An arginine on one strand of the target, a few residues along from an aspartate, is the landmark of this site: long, positively charged and able to donate several hydrogen bonds. The target is a cyanovirin-N domain-containing protein from Mycosphaerellales, and the site consists mostly of strands, with some helix and loop.

The target sequence is: MAGNFHGSSRNVYLDGRSTLVAECADVNGHHHRTAIDLNDCLTNTNGSLHWARGGNFAASARHIQLFDNGNGLEAELGDGRGGWKHNRINLNERISNDNGRLVML

The binder is a nanobody (VHH), which starts as: QVQLVESGGGLVQVGGSLRLSCVVSGSTFSSSRRGWYRQAPGKRREMVADITRRGLTLYAGSVKGRFTISRDNAKKTSYLQMNNVKPEDTGVYYCRLGPFSGYWGQGTQVTVSS

Backbone model:
Amino acid sequence: MAGNFHGSSRNVYLDGRSTLVAECADVNGHHHRTAIDLNDCLTNTNGSLHWARGGNFAASARHIQLFDNGNGLEAELGDGRGGWKHNRINLNERISNDNGRLVML
Amino acid sequence: QVQLVESGGGLVQVGGSLRLSCVVSGSTFSSSRRGWYRQAPGKRREMVADITRRGLTLYAGSVKGRFTISRDNAKKTSYLQMNNVKPEDTGVYYCRLGPFSGYWGQGTQVTVSS
Repeated sequence: MAGNFHGSSRNVYLDGRSTLVAECADVNGHHHRTAIDLNDCLTNTNGSLHWARGGNFAASARHIQLFDNGNGLEAELGDGRGGWKHNRINLNERISNDNGRLVML
Repeated sequence: QVQLVESGGGLVQVGGSLRLSCVVSGSTFSSSRRGWYRQAPGKRREMVADITRRGLTLYAGSVKGRFTISRDNAKKTSYLQMNNVKPEDTGVYYCRLGPFSGYWGQGTQVTVSS
């Protein structure tokens, strides 16, 4: 299911290496600052970025940044053999706004 | 096997105070975001308070200024301090671990009496 957090959020940025921060609208239209640590959401599997609870992707990542106005995350991921692979993921795939609160579906 | 256990519920007089605790066991995510929710009879479960890994807090408008969420990561525990309670605060209070749908406590009853 698509999470589509970005459609009801503003001021999206990355705090530190892995914390997604946004102002998300609640059901009444009031915006609330909320944050989700993407280390709770993403993992590195041999240089490939995947959704996984508690995956701690940042431990083996570098050059972590948002792209497309915060819709996406990109990073280079270590492949376990001394190499690094560039990855992009659309955060809207699984990150959602639950009444002003960022969650992972 | 992740377990979340609430404690500290019970009967409290209008205007009084109560402190709820939630201990997490069996989880490598115990330092993740912690939340408290409540459910009154016939109502859907609603968010009361939330605290991120780094300490950012969010409160429902109905409890802002009266309730305080906090955490002690060494004890794998989150707390909800409920002050100046009102009859509408009556319900079953549930703790939540992380930004996911599946990690909830069993609930603890809070009953506010006049």

Each effect on binding described here is a computational judgment, drawn from how a model rates a predicted structure of the interface, and nothing is measured. Residues are numbered sequentially along each chain, without an antibody numbering scheme, which makes the landmark arginine the target's Arg101. Every variant is one binder mutation away from the working design, the best design so far.

We begin with R53E, which reverses a charge in CDR2, the second of the nanobody's three binding loops. The starting design cannot be placed reliably on the target, so its Arg53 has no assignable partner. The variant is predicted to bind worse. Its placement is uncertain too, leaving no contacts to explain the result, and arginine stays.

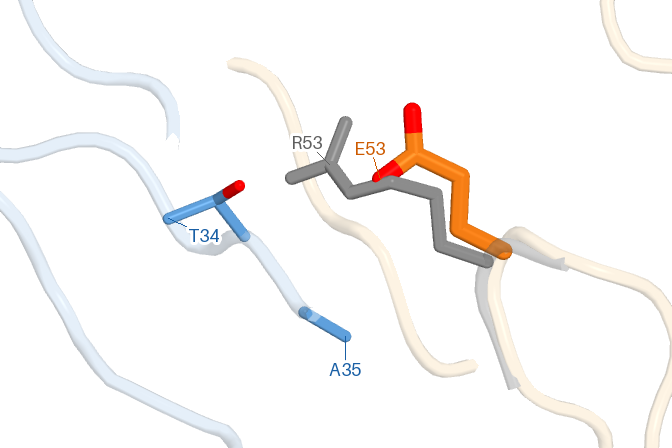
R53E near target Thr34 and Ala35, with the old binder laid onto the new pose, the old side chain in gray, the new one in orange and target residues in blue. The close-ups each come from a single predicted structure, whose polar contacts are dashed; the text counts only contacts that most of the models share.

F29Y adds a hydroxyl to Phe29 in CDR1, whose contacts are likewise unknown. Predicted binding is about the same. The complex remains ill defined, and the starting sequence is still the working design.

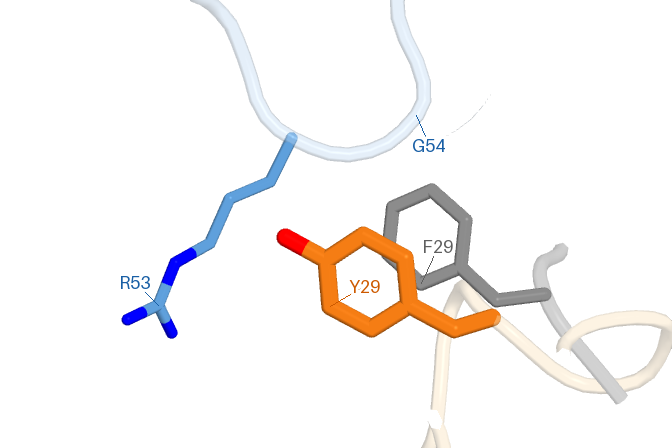
F29Y, shown with target Arg53 and Gly54.

L56E puts an acid in place of the hydrophobic Leu56 of CDR2, again a residue with no established partner. This variant is predicted to bind worse and is dropped. With no dependable structure on either side of the comparison, the cause stays open.

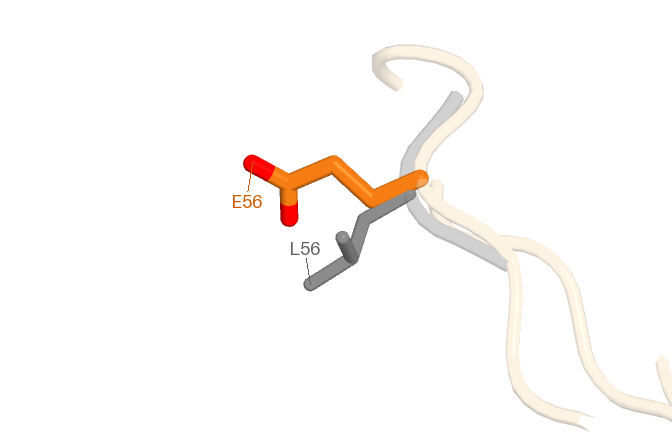
L56E, with the old binder laid onto the new pose and no target residue close enough to draw.

In CDR3, S101L replaces the small, polar Ser101, for which no contact can be assigned, with a larger hydrophobic residue. The variant is predicted to bind far better, and the nanobody now takes up a definite position. Its Leu101 rests against the target's Leu105. Pairing two leucines shields nonpolar surface from water, which plausibly anchors the loop. S101L enters the working design.

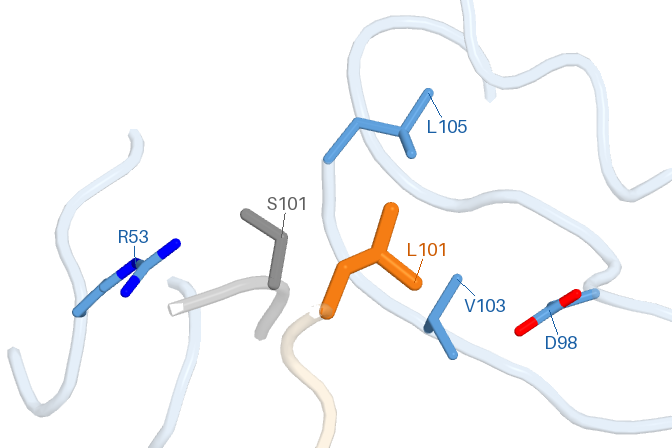
S101L among target Arg53, Asp98, Val103 and Leu105.

S32G removes the side chain of Ser32 in CDR1, which lies against Asp40 in a target helix. Binding is predicted to be far worse, and the position of the nanobody becomes uncertain again. Glycine offers no side-chain contact and makes the backbone more flexible, and either effect could be responsible. Serine is kept.

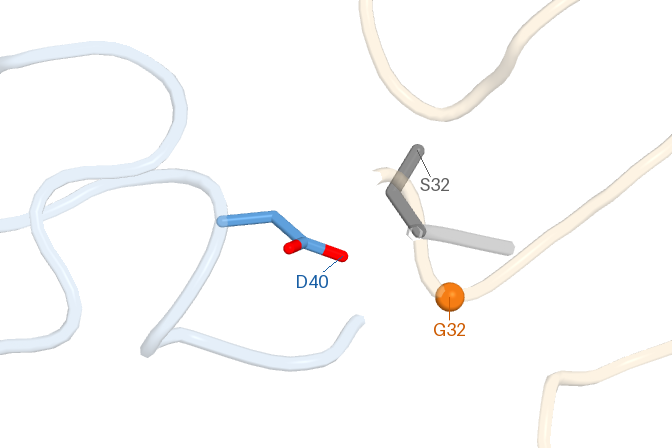
S32G beside target Asp40.

The binder's Tyr103, in CDR3, forms a hydrogen bond with the target's Arg53, and Y103D exchanges it for aspartate. The result is predicted to bind far worse, with no reliable arrangement of the two chains. An acid can pair with arginine, but aspartate is much shorter than tyrosine and may simply not reach. Tyrosine stays.

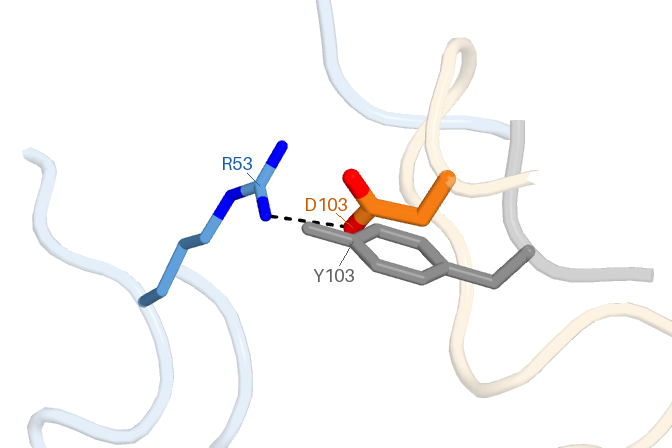
Y103D beside target Arg53.

R54Y places a neutral aromatic ring in CDR2, where Arg54 makes a salt bridge with the target's Asp15. The prediction is for far worse binding, and the complex loses its definition. Tyrosine can donate a hydrogen bond but cannot balance the charge of a carboxylate, so the missing ion pair is a likely cause. The mutation is discarded.

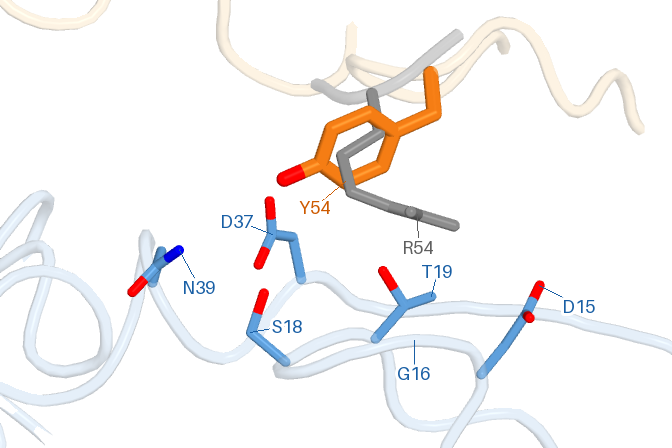
R54Y with target Asp15, Gly16, Ser18, Thr19, Asp37 and Asn39.

Leu58 of CDR2 sits against the target strand at Arg33 and Thr34, and L58W gives it the largest aromatic side chain. This variant is predicted to bind far worse. No trustworthy placement emerges, perhaps because the fused rings of tryptophan need more room than this surface allows. The working design is unchanged.

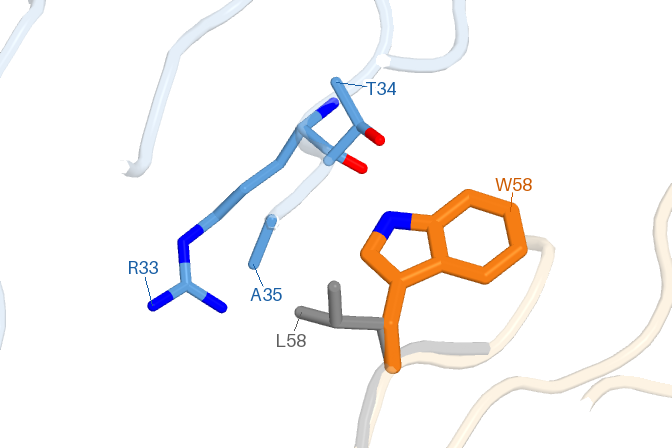
L58W laid onto the earlier design's pose, with target Arg33, Thr34 and Ala35.

P99W alters the CDR3 proline that touches the target's Ile36 and Asp40 and shares a backbone hydrogen bond with its Met104. Far worse binding is predicted, and the new contacts cannot be read. Proline restricts the backbone and may hold the loop in shape for that hydrogen bond, whereas tryptophan lifts the restriction and adds considerable bulk. Pro99 is retained.

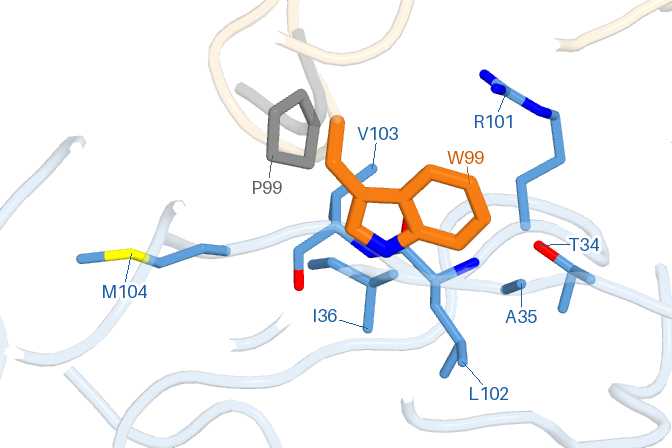
P99W laid onto the earlier design's pose, with target Thr34 to Ile36 and Arg101 to Met104.

Arg96 in CDR3 has mixed surroundings: it forms a salt bridge with the target's Asp98 but lies near the like charge of the target's Arg101. R96L makes it neutral, and the variant is predicted to bind worse. Leu96 only grazes target Arg101. Elsewhere, binder Tyr37 gains a hydrogen bond to target Asp98 and binder Leu101 gains a backbone hydrogen bond with target Met104, while binder Arg53 loses its salt bridge to target Asp40. The lost ion pairs seem to outweigh both the new bonds and the relief from repulsion, so arginine stays.

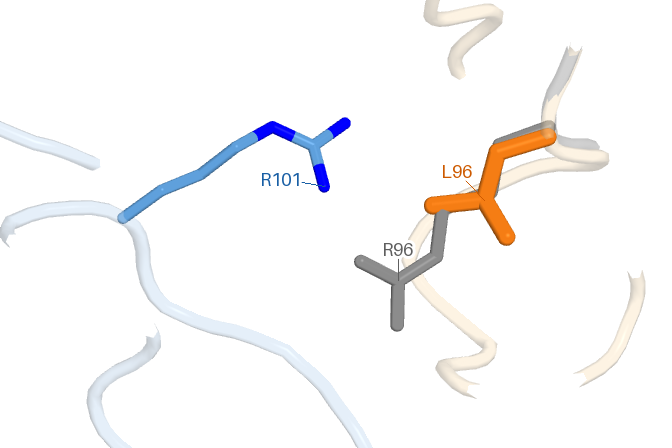
R96L near target Arg101, with the old binder laid onto the new pose.

L56W enlarges the binder's Leu56, which in the working design just brushes the target's Arg33 and Ala35. The variant is predicted to bind far worse and has no settled position. A light contact does not guarantee spare room, and tryptophan may crowd the strand or disturb its own loop. Leucine, earlier preferred to glutamate as well, remains.

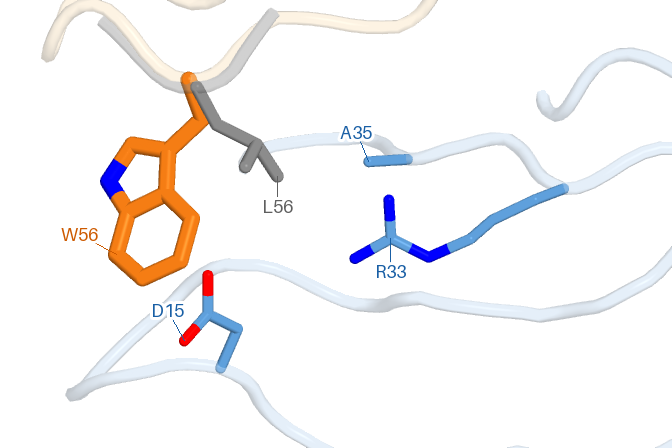
L56W laid onto the earlier design's pose, with target Asp15, Arg33 and Ala35.

The binder's Arg53 forms salt bridges with the target's Asp37 and Asp40, and R53K swaps it for lysine. Predicted binding is far worse, with no dependable model of the complex. Since lysine is also positive, charge alone appears insufficient. The broad guanidinium group of arginine can span neighboring carboxylates in a way that a single amino group probably cannot. Arginine is kept.

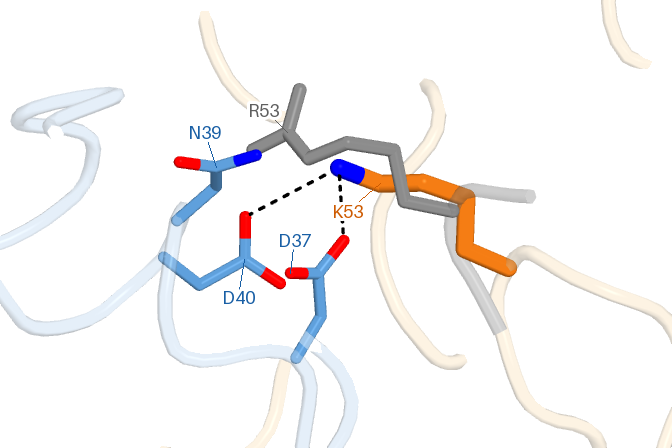
R53K with target Asp37, Asn39 and Asp40.

D50E lengthens Asp50 of CDR2, a salt-bridge partner of the target's Arg101, by one methylene. The variant is predicted to bind about as well as the working design, and Glu50 keeps the bridge. Binder Ser32 gains a hydrogen bond to target Asp40, and binder Tyr103 comes to rest against target Arg53. Meanwhile, target Arg101 is no longer close to the like charge of binder Arg33, but it loses its hydrogen bond and packing with binder Tyr37. These shifts apparently cancel, and the mutation is not carried forward.

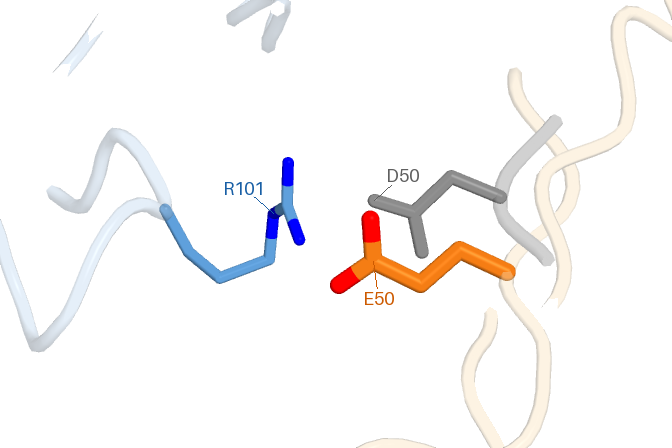
D50E beside target Arg101.

At the same position, D50S trades the aspartate paired with target Arg101 for a small, neutral residue. Here binding is predicted to be far worse, and the nanobody cannot be placed with confidence. Taken with the glutamate result, this suggests that charge matters more than length in the present design, perhaps because an acid offsets the arginines that both chains bring to this region. Asp50 stays.

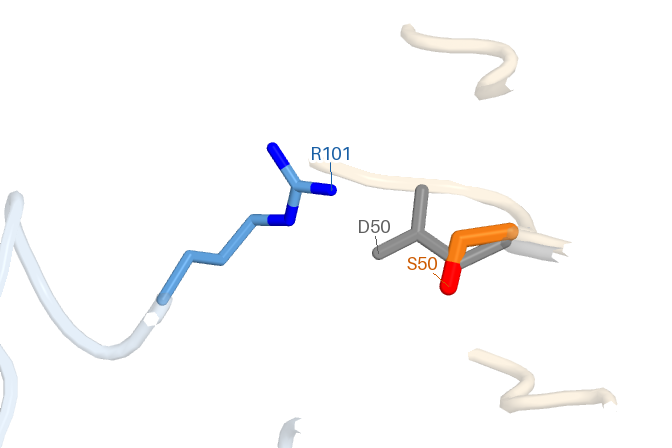
D50S laid onto the earlier design's pose, with target Arg101.

L58F introduces a phenyl ring where the binder's Leu58 meets target Arg33 and Thr34. The variant is predicted to bind better. Phe58 keeps those contacts and extends to the target's Ala35. Around target Arg101, the hydrogen bond and packing from binder Tyr37 disappear, as does the close approach of the like-charged binder Arg96. A single flat ring probably covers more of the strand than leucine does, without the bulk of tryptophan. L58F joins S101L in the working design.

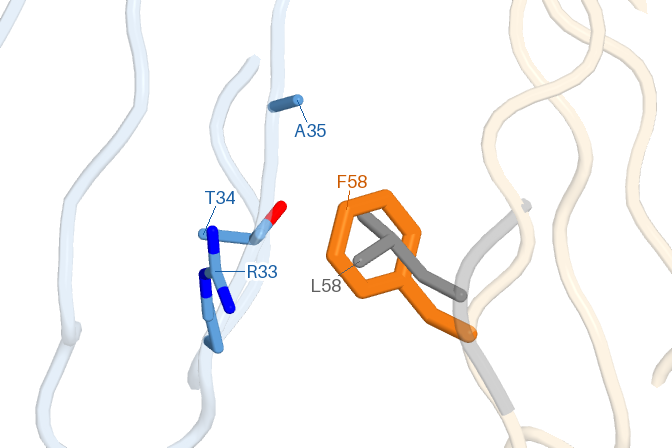
L58F with target Arg33, Thr34 and Ala35.

R33T shortens the binder's Arg33, a CDR1 residue that hydrogen-bonds to the target backbone at Ala35 and Leu102 while lying near the positive target Arg101. The variant is predicted to bind far worse, and no clear binding geometry survives. Threonine is probably too short to reach those backbone carbonyls, a loss that removing the repulsion does not seem to repay. Arginine remains.

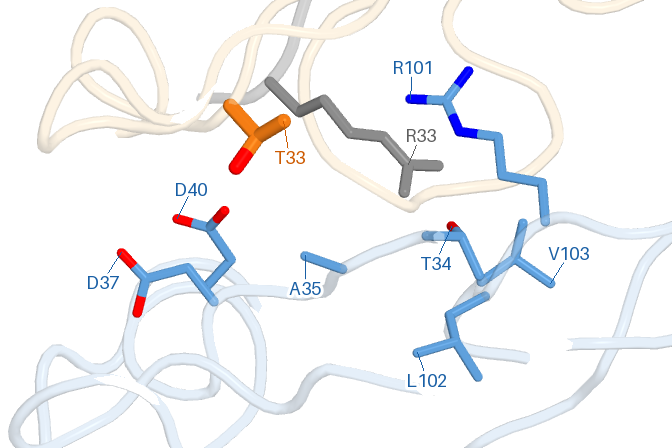
R33T with nearby target residues, including Ala35, Arg101 and Leu102.

S31T adds a methyl group to Ser31 in CDR1, which makes no consistent contact with the target. Predicted binding is essentially unchanged. Thr31 finds no regular partner either, as suits a position outside the interface proper, and the working design keeps serine.

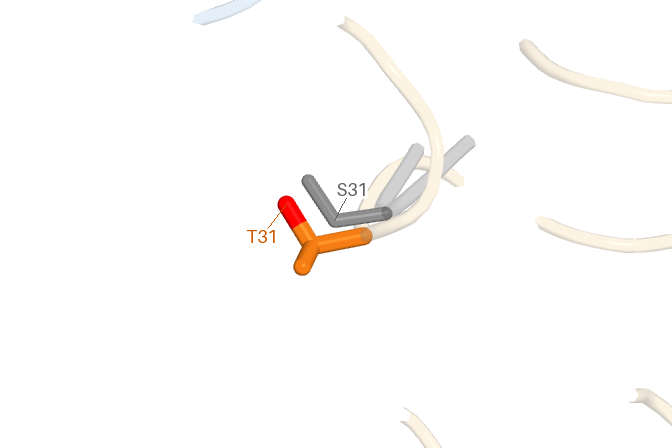
S31T, with no target residue near enough to be drawn.

Thr52 of CDR2 makes only glancing contact with the target's Ala35, and T52I replaces its hydroxyl with an ethyl group. Better binding is predicted. Ile52 fits against target Thr19 and Ala35, and binder Arg53 now also packs against target Asp37. Isoleucine keeps the branched shape of threonine while adding nonpolar surface, which likely suits these small target side chains. The salt bridge from binder Asp50 to target Arg101 is lost, so that pair appears dispensable in this setting. T52I is carried forward.

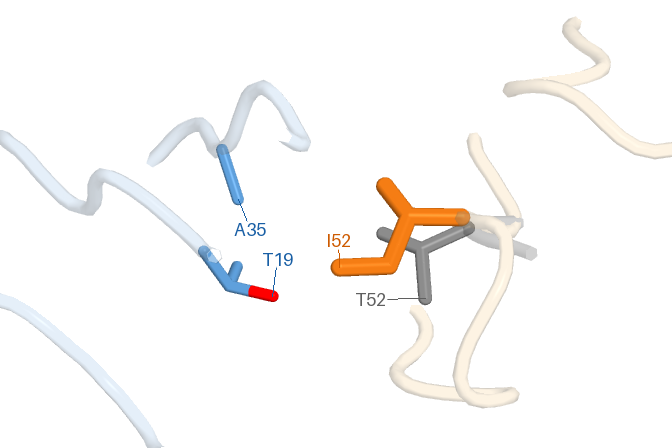
T52I with target Thr19 and Ala35.

F58Y adds a hydroxyl to the tip of the binder's Phe58, the ring lying across target Arg33, Thr34 and Ala35. The variant is predicted to bind far worse, and its placement is unreliable. The hydroxyl may crowd the target or be buried without a hydrogen-bond partner, though there are no contacts to decide the matter. Phenylalanine stays.

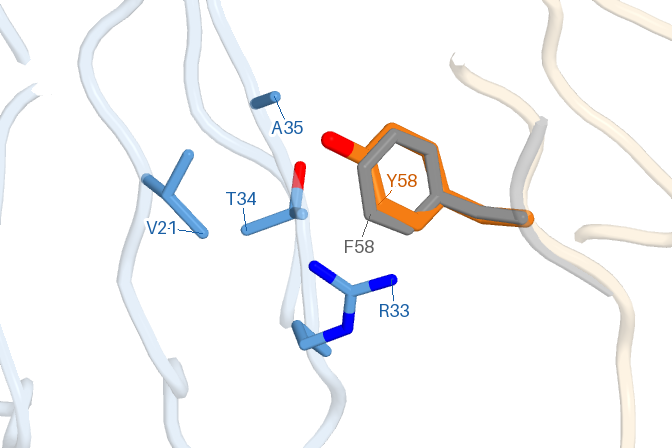
F58Y laid onto the earlier design's pose, with target Val21, Arg33, Thr34 and Ala35.

The best design overall therefore carries T52I, L58F and S101L. It is predicted to bind far better than the starting nanobody, and its interface is modelled with confidence.

Its sequence is: QVQLVESGGGLVQVGGSLRLSCVVSGSTFSSSRRGWYRQAPGKRREMVADIIRRGLTFYAGSVKGRFTISRDNAKKTSYLQMNNVKPEDTGVYYCRLGPFLGYWGQGTQVTVSS

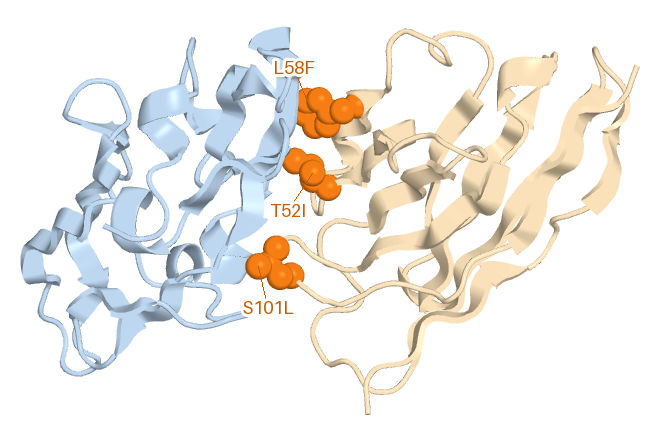
The whole final complex, with the target in pale blue, the binder in pale orange and the side chains that differ from the start as orange spheres.

What does this target want from a binder? The predictions favor hydrophobic side chains of well-matched size: leucine at binder position 101 against target Leu105, isoleucine at 52 against target Thr19 and Ala35, and phenylalanine at 58 along the target strand from Arg33 to Ala35. They also favor proline at 99, whose backbone bonds to that of target Met104. In the final model, binder Phe100 lies against target Asp40, Arg53 and Met104, and the nanobody's framework residue Met47 against target Arg101, although no variant tests either.

Around this packing, the predictions favor arginines facing the target's acids: binder Arg53 with Asp37 and Asp40, binder Arg54 with Asp15, and binder Arg96 with Asp98. Further hydrogen bonds run from binder Arg33 to the target backbone, from binder Ser32 to target Asp40, and from binder Tyr103 to target Arg53. An acid at binder position 50 is preferred to serine where tested, even though its salt bridge is absent from the final model.

The changes to avoid, on these predictions, are tryptophan at binder positions 56, 58 or 99, tyrosine at 58, glycine at 32, and acids at 53, 56 or 103. Every replacement tried for an interface arginine is also predicted to bind worse, including the lysine at 53 that preserves the charge.